Scientist: The target is a DUF4390 domain-containing protein from Pseudomonadota, possibly just one domain of it.

Target sequence: MAAGLLCALLTLAGVGSASAHGLEENRATLVLRDQNHVSVTLFITFSEALHRVLAPERSFQEFILTYAAMSPEAFKVTLLKAQSTFQAETSTETADGHRLLLERWRWPEPAAVQQVLRERAMQALVAPNEHPYETALEVRAELQAAKAIASVRVSFPPAFQRVLVVSYQPKQVWVEPRRASPEITF

Starting minibinder: MIYKAKVKFEGKERELEFESDELRPENILFIALKRVKIDGKEQIVVWLKTKDKVFVGILKDDKLIFLN

The predicted pose of the binder on its target:
Amino acid sequence: MAAGLLCALLTLAGVGSASAHGLEENRATLVLRDQNHVSVTLFITFSEALHRVLAPERSFQEFILTYAAMSPEAFKVTLLKAQSTFQAETSTETADGHRLLLERWRWPEPAAVQQVLRERAMQALVAPNEHPYETALEVRAELQAAKAIASVRVSFPPAFQRVLVVSYQPKQVWVEPRRASPEITF
Amino acid sequence: MIYKAKVKFEGKERELEFESDELRPENILFIALKRVKIDGKEQIVVWLKTKDKVFVGILKDDKLIFLN
């Protein structure tokens, strides 16, 4: 029974359009709500950041093959240490220099992070001469201040390298029956 | 269920044996093997890609022992 025949030529099916464009940029969105609450959403290319904080002396290929093959339990322990470092290295402050505390952190599941590393390891093994692709994973945190926030200054872990920050302050207005809204600006 | 798959590694044809309730042979898109040093010891690590995820295991005497 030839049910176990695997075609070696199927490698191209998984390397679609993503291989030409490389890695996603590290990004942050900051949304100011209720004048004193900032919701922070980070999009982080984890394999790159973890390489820089956990094993910068190793080549990326050596790092990714080793950590992708780590037991899930050992990987979780290692990831939690790196996340603690990232959390400690992320800071926010007001324009007048008062430090604000980021809280209610939500990190990706350890299994999801390891799958990203496993995908990168597979790319290195199957298509070493092609540009790598990696999906950024979402990290969330909240900032709550006692006073209204006009601006914030943010610092990120060095392992993230540059981070593209986009900030928003949503505008809200109720439109009542039988009355036109106020002028809604963009 | 116990399954078998034929692969070629380092010039030798090998038959991998694995047991899994989740991974089915018909869903495997790729198999890659590499010698990787783990805790000071060389292991043959096997990656098996499906549509949804990558499975990883250690090859010992042609038996694949999954890490997850």
């Amino acid at each position: 029974m030839a049910a176990g025949l695997l075609c070696a030529l199927l490698t191209l099916a998984g390397v679609g359009s993503a291989s030409a464009h490389g890695l996603e940029e590290n990004r942050a969105t900051l949304v100011l709500r209720d004048q004193n609450h900032v919701s922070v959403t980070l999009f982080i290319t984890f394999s790159e950041a973890l390489h820089r904080v956990l094993a910068p002396e190793r080549s990326f290929q050596e790092f990714i093959l080793t950590y992708a093959a780590m037991s899930p339990e050992a990987f979780k322990v290692t990831l939690l240490k790196a996340q603690s470092t990232f959390q400690a290295e992320t800071s926010t402050e007001t324009a007048d220099g008062h430090r604000l505390l980021l809280e209610r952190w939500r990190w990706p599941e350890p299994a999801a992070v390891q799958q990203v590393l496993r995908e990168r390891a597979m790319q290195a093994l199957v298509a070493p001469n092609e540009h790598p692709y990696e999906t950024a994973l979402e990290v969330r945190a909240e900032l709550q201040a006692a006073k209204a926030i006009a601006s914030v200054r943010v610092s990120f872990p060095p392992a993230f390298q540059r981070v593209l920050v986009v900030s928003y302050q949503p505008k809200q207005v109720w439109v009542e029956p039988r009355r036109a809204s106020p002028e809604i600006t963009f | 269920m116990i399954y078998k798959a034929k692969v070629k590694f380092e010039g030798k044809e090998r038959e991998l044996e694995f047991e899994s309730d989740e991974l089915r042979p018909e869903n495997i898109l790729f198999i890659a093997l590499k010698r990787v040093k783990i805790d000071g010891k060389e292991q043959i690590v096997v990656w098996l890609k499906t549509k949804d995820k990558v499975f990883v295991g250690i090859l010992k005497d042609d038996k694949l022992i999954f890490l997850n």

Colleague: Every structure and outcome here comes from computational prediction, not measurement.

Scientist: Would Val36→Ala change how the binder holds the target?

Colleague: Yes, predicted binding is far weaker. The binder's Val36, on strand 3, only grazes the target's Leu65, yet with alanine no reliable complex emerges. So light a contact hardly explains that; valine may also support the strand, as β-branched residues often do.

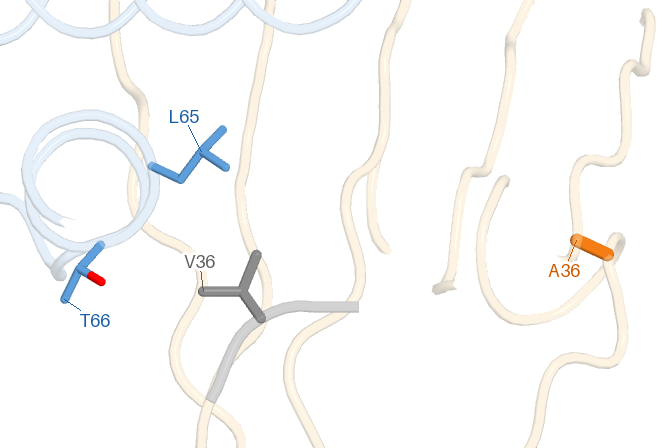
Val36→Ala laid onto the earlier pose near the target's Leu65 and Thr66, with the old side chain gray, the new one orange and target residues blue. Throughout, dashed lines are the polar contacts of just the one model drawn; the discussion ignores those that don't recur across predictions.

Scientist: Can you tell me whether Leu48→Ile improves or worsens binding?

Colleague: Neither; the prediction looks neutral. Leucine, on the binder's strand 4, has no consistent target contact, and isoleucine just brushes the target's Met122 as the pose shifts. These similarly sized hydrophobic residues seem interchangeable here, and leucine stays.

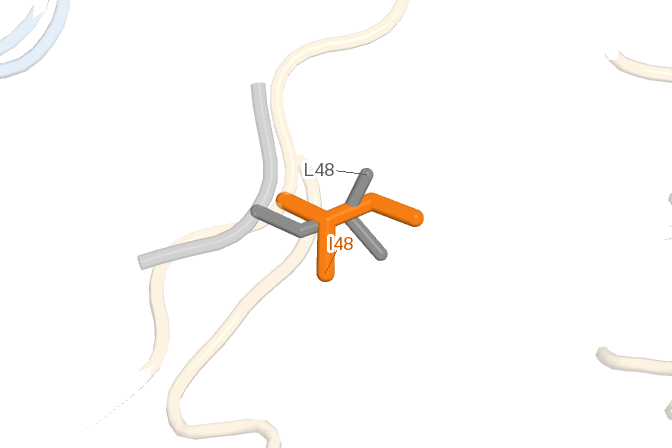
Leu48→Ile, with no target residue close enough to draw.

Scientist: Should Asn68→Asp go into affinity maturation?

Colleague: It's optional; predicted binding is about the same. The binder's loop residue Asn68 lightly touches the target's Pro72 and Arg118. Aspartate forms a salt bridge with that arginine, and the pose moves. Exposed charges give up favorable contact with water to pair, which may cancel the benefit. Asparagine remains.

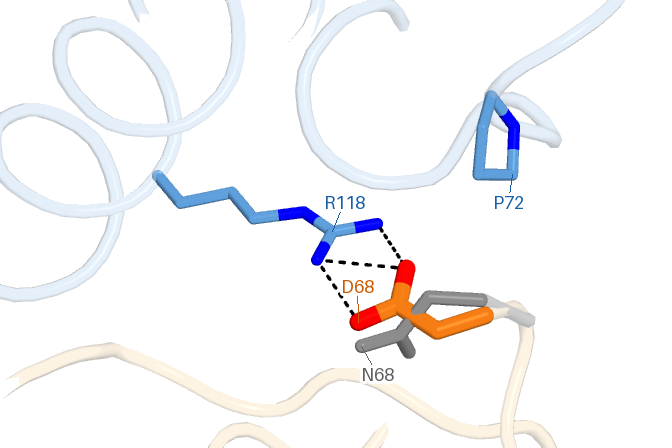
Asn68→Asp beside the target's Pro72 and Arg118.

Scientist: Does the Lys49→Ile variant bind less well than the current lead?

Colleague: Yes, much less well in the prediction. On the binder's strand 4, Lys49 makes a salt bridge with the target's Glu119 and rests against its Met122. Isoleucine yields no dependable pose. Lysine probably suits this spot because it offers both a hydrocarbon stem for packing and a positive tip, which isoleucine lacks.

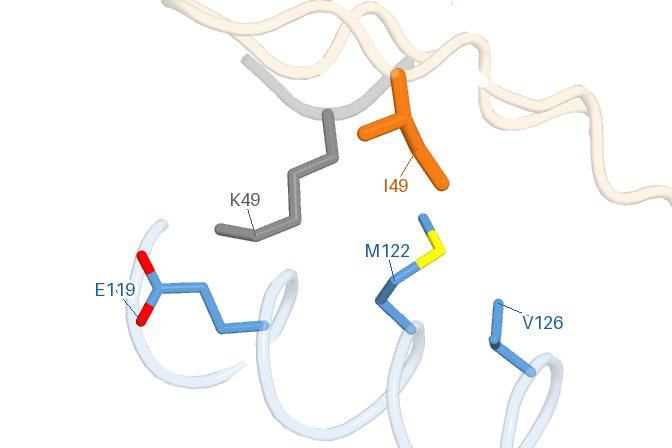
Lys49→Ile with the target's Glu119, Met122 and Val126.

Scientist: Would Lys53→Arg make the binder behave any differently?

Colleague: No, essentially no differently in modelled binding. Either side chain in this binder loop only skims the target's Gln115 and Glu119. With the charge and contacts preserved, there is little to choose between them, so lysine stays.

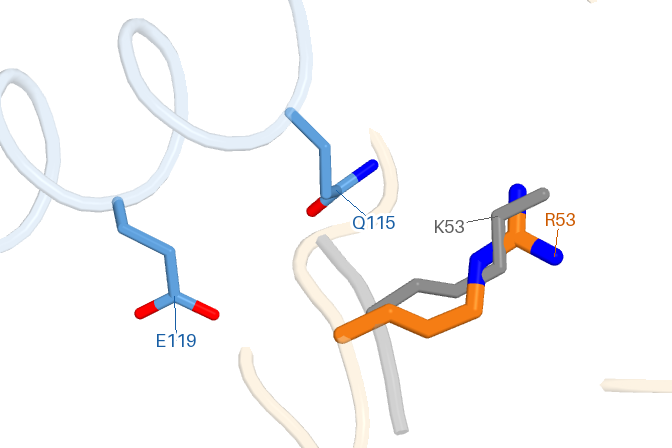
Lys53→Arg near the target's Gln115 and Glu119.

Scientist: Does Val54→Asp improve or worsen binding?

Colleague: It sharply worsens predicted binding. The binder's Val54, on strand 5, hydrogen-bonds through its backbone to the target's Gln115 and packs against Arg118 and Glu119. With aspartate, no convincing complex forms. Valine likely covers the nonpolar stems of those target side chains, whereas aspartate would crowd a negative charge against the glutamate.

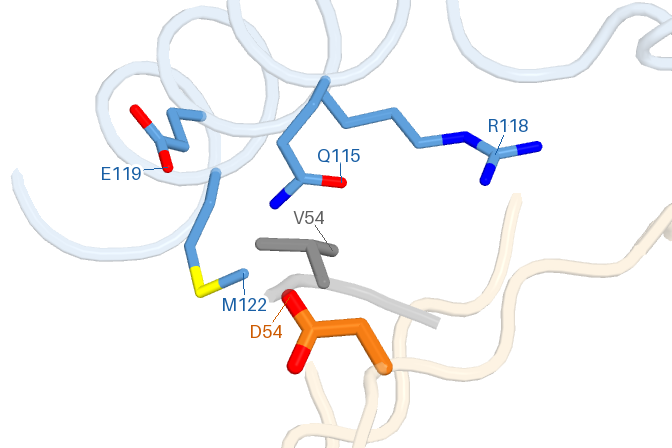
Val54→Asp among the target's Gln115, Arg118, Glu119 and Met122.

Scientist: Is Arg24→Asp worth taking into affinity maturation?

Colleague: It's optional, as computed binding seems unaffected. Neither residue in this binder loop keeps contact with the target, which probably explains why reversing the charge matters so little. Elsewhere, the binder's Val36 settles against the target's Leu65, without evident benefit. The starting design is still the current lead.

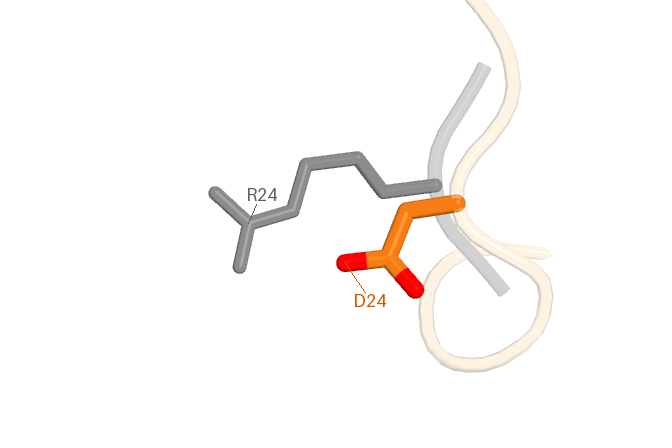
Arg24→Asp, with no target residue within drawing range.

Scientist: Does the Phe30→Leu variant bind less well than the current lead?

Colleague: No, it is predicted to bind better. Phenylalanine, on the binder's strand 3, lies against the target's Thr11, Met122 and Val126. Leucine retains only the Met122 contact, and the pose shifts. Lost contacts don't explain a gain, but a smaller hydrophobic side chain may let the binder seat more comfortably on that helix. This candidate becomes the current lead.

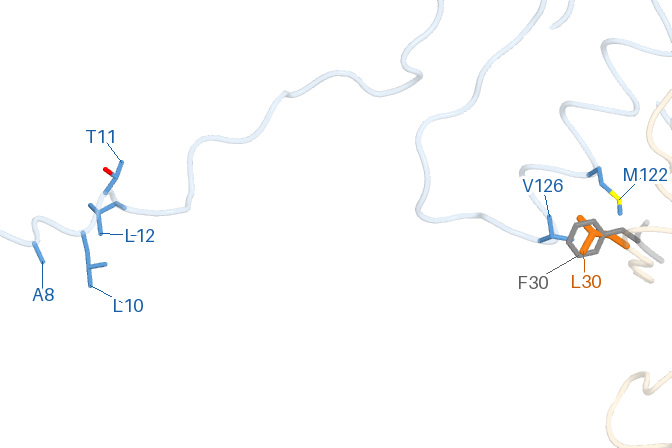
Phe30→Leu with the target's Ala8, Leu10, Thr11, Leu12, Met122 and Val126.

Scientist: Would Glu26→Asp alter binding?

Colleague: No, the prediction is essentially unchanged. This binder loop position has no lasting target contact with either acid, so shortening the side chain seems to cost nothing. Glutamate stays.

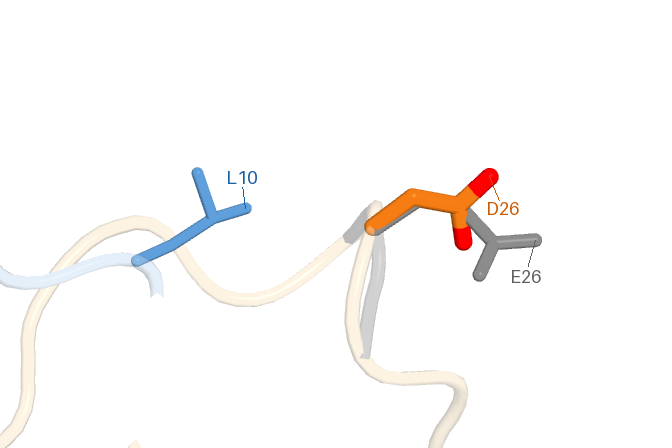
Glu26→Asp near the target's Leu10, with the old binder laid onto the new pose.

Scientist: Can you tell me whether Lys37→Gly helps or hurts?

Colleague: It hurts predicted binding badly. The binder's Lys37, on strand 3, has only a glancing contact with the target's Thr66, yet the glycine candidate has no trustworthy pose. That contact seems too slight to account for it. Glycine's flexibility may instead loosen a strand that presents several interface residues.

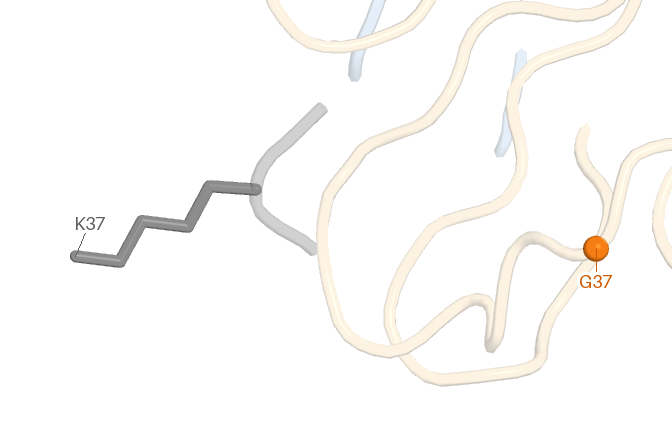
Lys37→Gly laid onto the earlier pose, with no target residue near enough to show.

Scientist: Should Leu67→Val go into the maturation round?

Colleague: Yes; it seems to boost predicted binding. In this binder loop, leucine presses on the target's Ala69. Valine instead lightly touches Ala69, Met70, Ser71, Pro72 and Arg118, while the binder's Val54 gains a backbone hydrogen bond to the target's Arg118. The shorter side chain may allow a closer approach. The current lead now carries Leu30 and Val67.

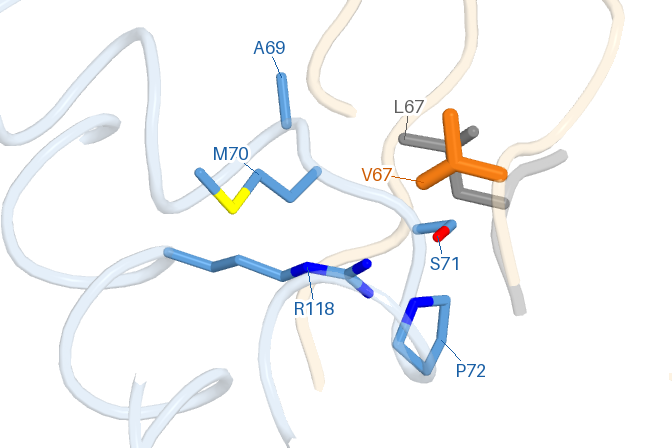
Leu67→Val beside the target's Ala69, Met70, Ser71, Pro72 and Arg118.

Scientist: Is the Trp47→Phe variant a weaker binder than the current lead?

Colleague: No, it is modelled as stronger. Tryptophan, on the binder's strand 4, sits against the target's Leu65, Ala121, Met122 and Leu125. Phenylalanine keeps these partners and adds Ala68. Its smaller, wholly nonpolar ring probably fits more snugly into this hydrophobic patch between helices. Phe47 joins the current lead.

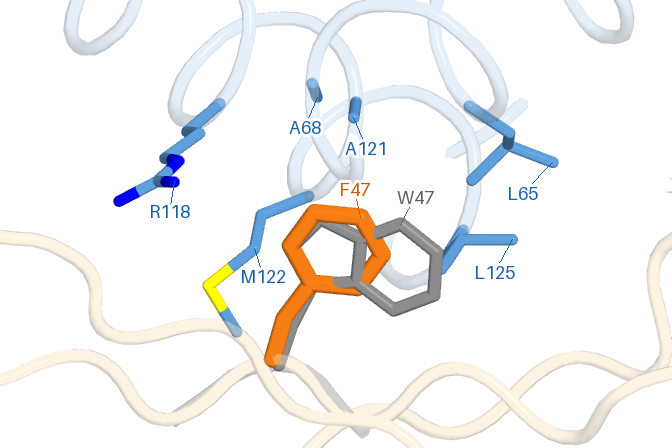
Trp47→Phe among the target's Leu65, Ala68, Arg118, Ala121, Met122 and Leu125.

Scientist: Would Leu30→Phe leave binding any different now?

Colleague: Yes, weaker by prediction. In the current lead, the binder's Leu30 contacts both Met122 and Val126 of the target. Restoring phenylalanine shifts the pose and leaves only Met122. Leucine is thus favored in both backgrounds, suggesting that the ring is an awkward shape here. Leu30 is kept.

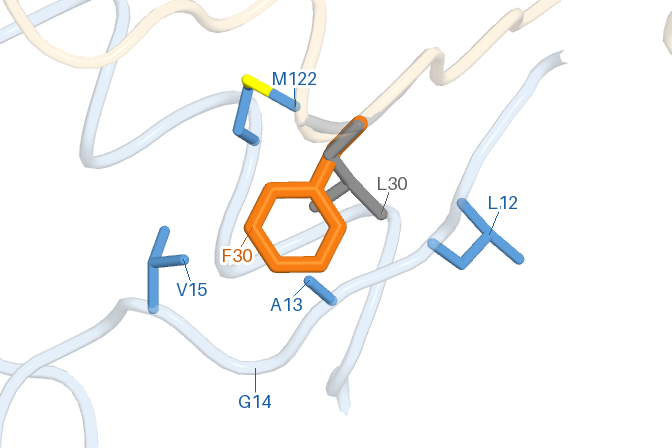
Leu30→Phe with the target's Leu12, Ala13, Gly14, Val15 and Met122, the old binder laid onto the new pose.

Scientist: Does Lys37→Arg improve binding or worsen it?

Colleague: Neither; it is computed to be neutral. At this point, neither residue at the binder's position 37 holds a target contact. Tolerating arginine but not glycine fits the idea that this position supports strand 3. Lysine remains.

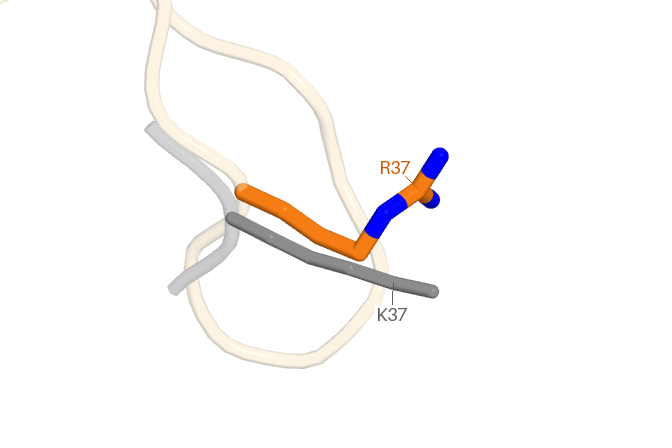
Lys37→Arg, with no target residue close enough to appear.

Scientist: Should Val67→Ala be included in affinity maturation?

Colleague: No; it seems to undermine predicted binding. Alanine in this binder loop brushes the same target residues as valine, Ala69 through Pro72 and Arg118, so the contacts don't explain the drop. Since valine also outperforms leucine, an intermediate size may fill the space best. Val67 stays.

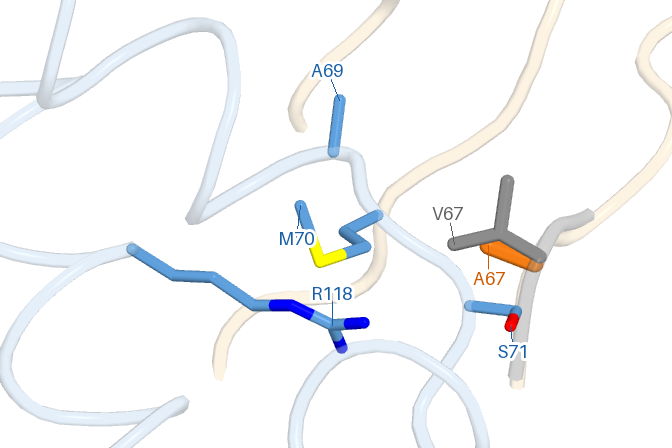
Val67→Ala near the target's Ala69, Met70, Ser71 and Arg118.

Scientist: Does the Lys34→Tyr variant bind less well than the current lead?

Colleague: Yes, less well in the model. Lysine, on the binder's strand 3, leans on the target's Leu125, and tyrosine reaches Leu65 as well. The added contact doesn't explain the loss. Perhaps flexible lysine lays its stem along the patch more easily than a rigid ring can. The lead keeps lysine.

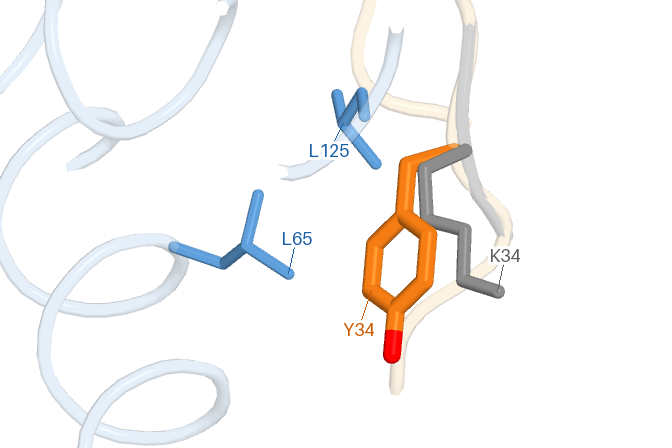
Lys34→Tyr beside the target's Leu65 and Leu125, with the old binder laid onto the new pose.

Scientist: Would Glu26→Asp make a difference in the current lead?

Colleague: No, expected binding is again about the same. Even with Val67 and Phe47 in the binder, neither acid in this loop steadily engages the target. The replacement is not carried forward.

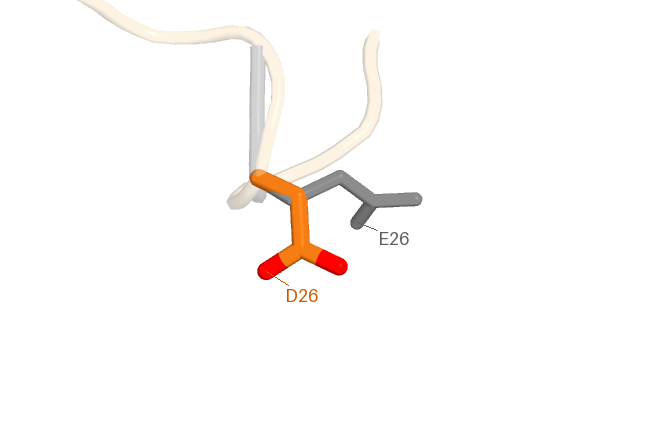
Glu26→Asp, with no target residue in range to draw.

Scientist: Can you tell me whether Ala32→Arg strengthens or weakens binding?

Colleague: Neither; the prediction is roughly level. Alanine, on the binder's strand 3, sits against the target's Leu125, and arginine extends to Met122 and Val126 too. The extra packing may be offset by bringing a charge near nonpolar residues. Alanine stays.

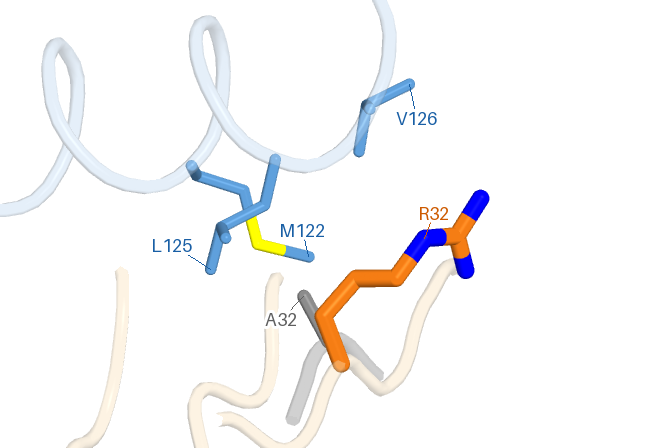
Ala32→Arg with the target's Met122, Leu125 and Val126.

Scientist: Which design comes out best overall?

Colleague: The one combining Phe30→Leu, Leu67→Val and Trp47→Phe. Its modelled interface is confident, and it is predicted to bind far better than the starting design.

Final sequence: MIYKAKVKFEGKERELEFESDELRPENILLIALKRVKIDGKEQIVVFLKTKDKVFVGILKDDKLIFVN

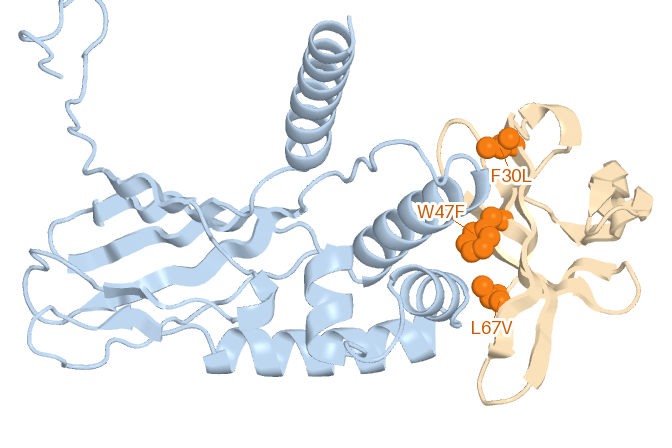
The whole final complex, with the target pale blue, the binder pale orange and the side chains that differ from the start as orange spheres.

Scientist: So what does this target want from a binder?

Colleague: The predictions favor closely fitted hydrophobic side chains, presented on strands against the target's helices. The binder's Phe47 is central, covering the target's Leu65, Ala68, Ala121, Met122 and Leu125. Around it, the binder's Leu30 meets Met122 and Val126, Ala32 and Lys34 meet Leu125, Val36 meets Leu65, and Val45 and Val56 meet Ala69.

On the polar side, they favor the binder's Lys49, paired with the target's Glu119, and nonpolar Val54, whose backbone hydrogen-bonds to the target's Gln115 and Arg118. Binder position 67 does best with a medium-sized valine, and position 37 accepts lysine or arginine.

They argue against bulkier choices in the binder, namely Phe30, Tyr34, Trp47 and Leu67, and against trimming position 36 or 67 to alanine. Isoleucine at 49, aspartate at 54 and glycine at 37 are especially costly. Extra contacts alone are no guide: the replacements that raise predicted binding all make a hydrophobic side chain somewhat smaller while keeping it hydrophobic.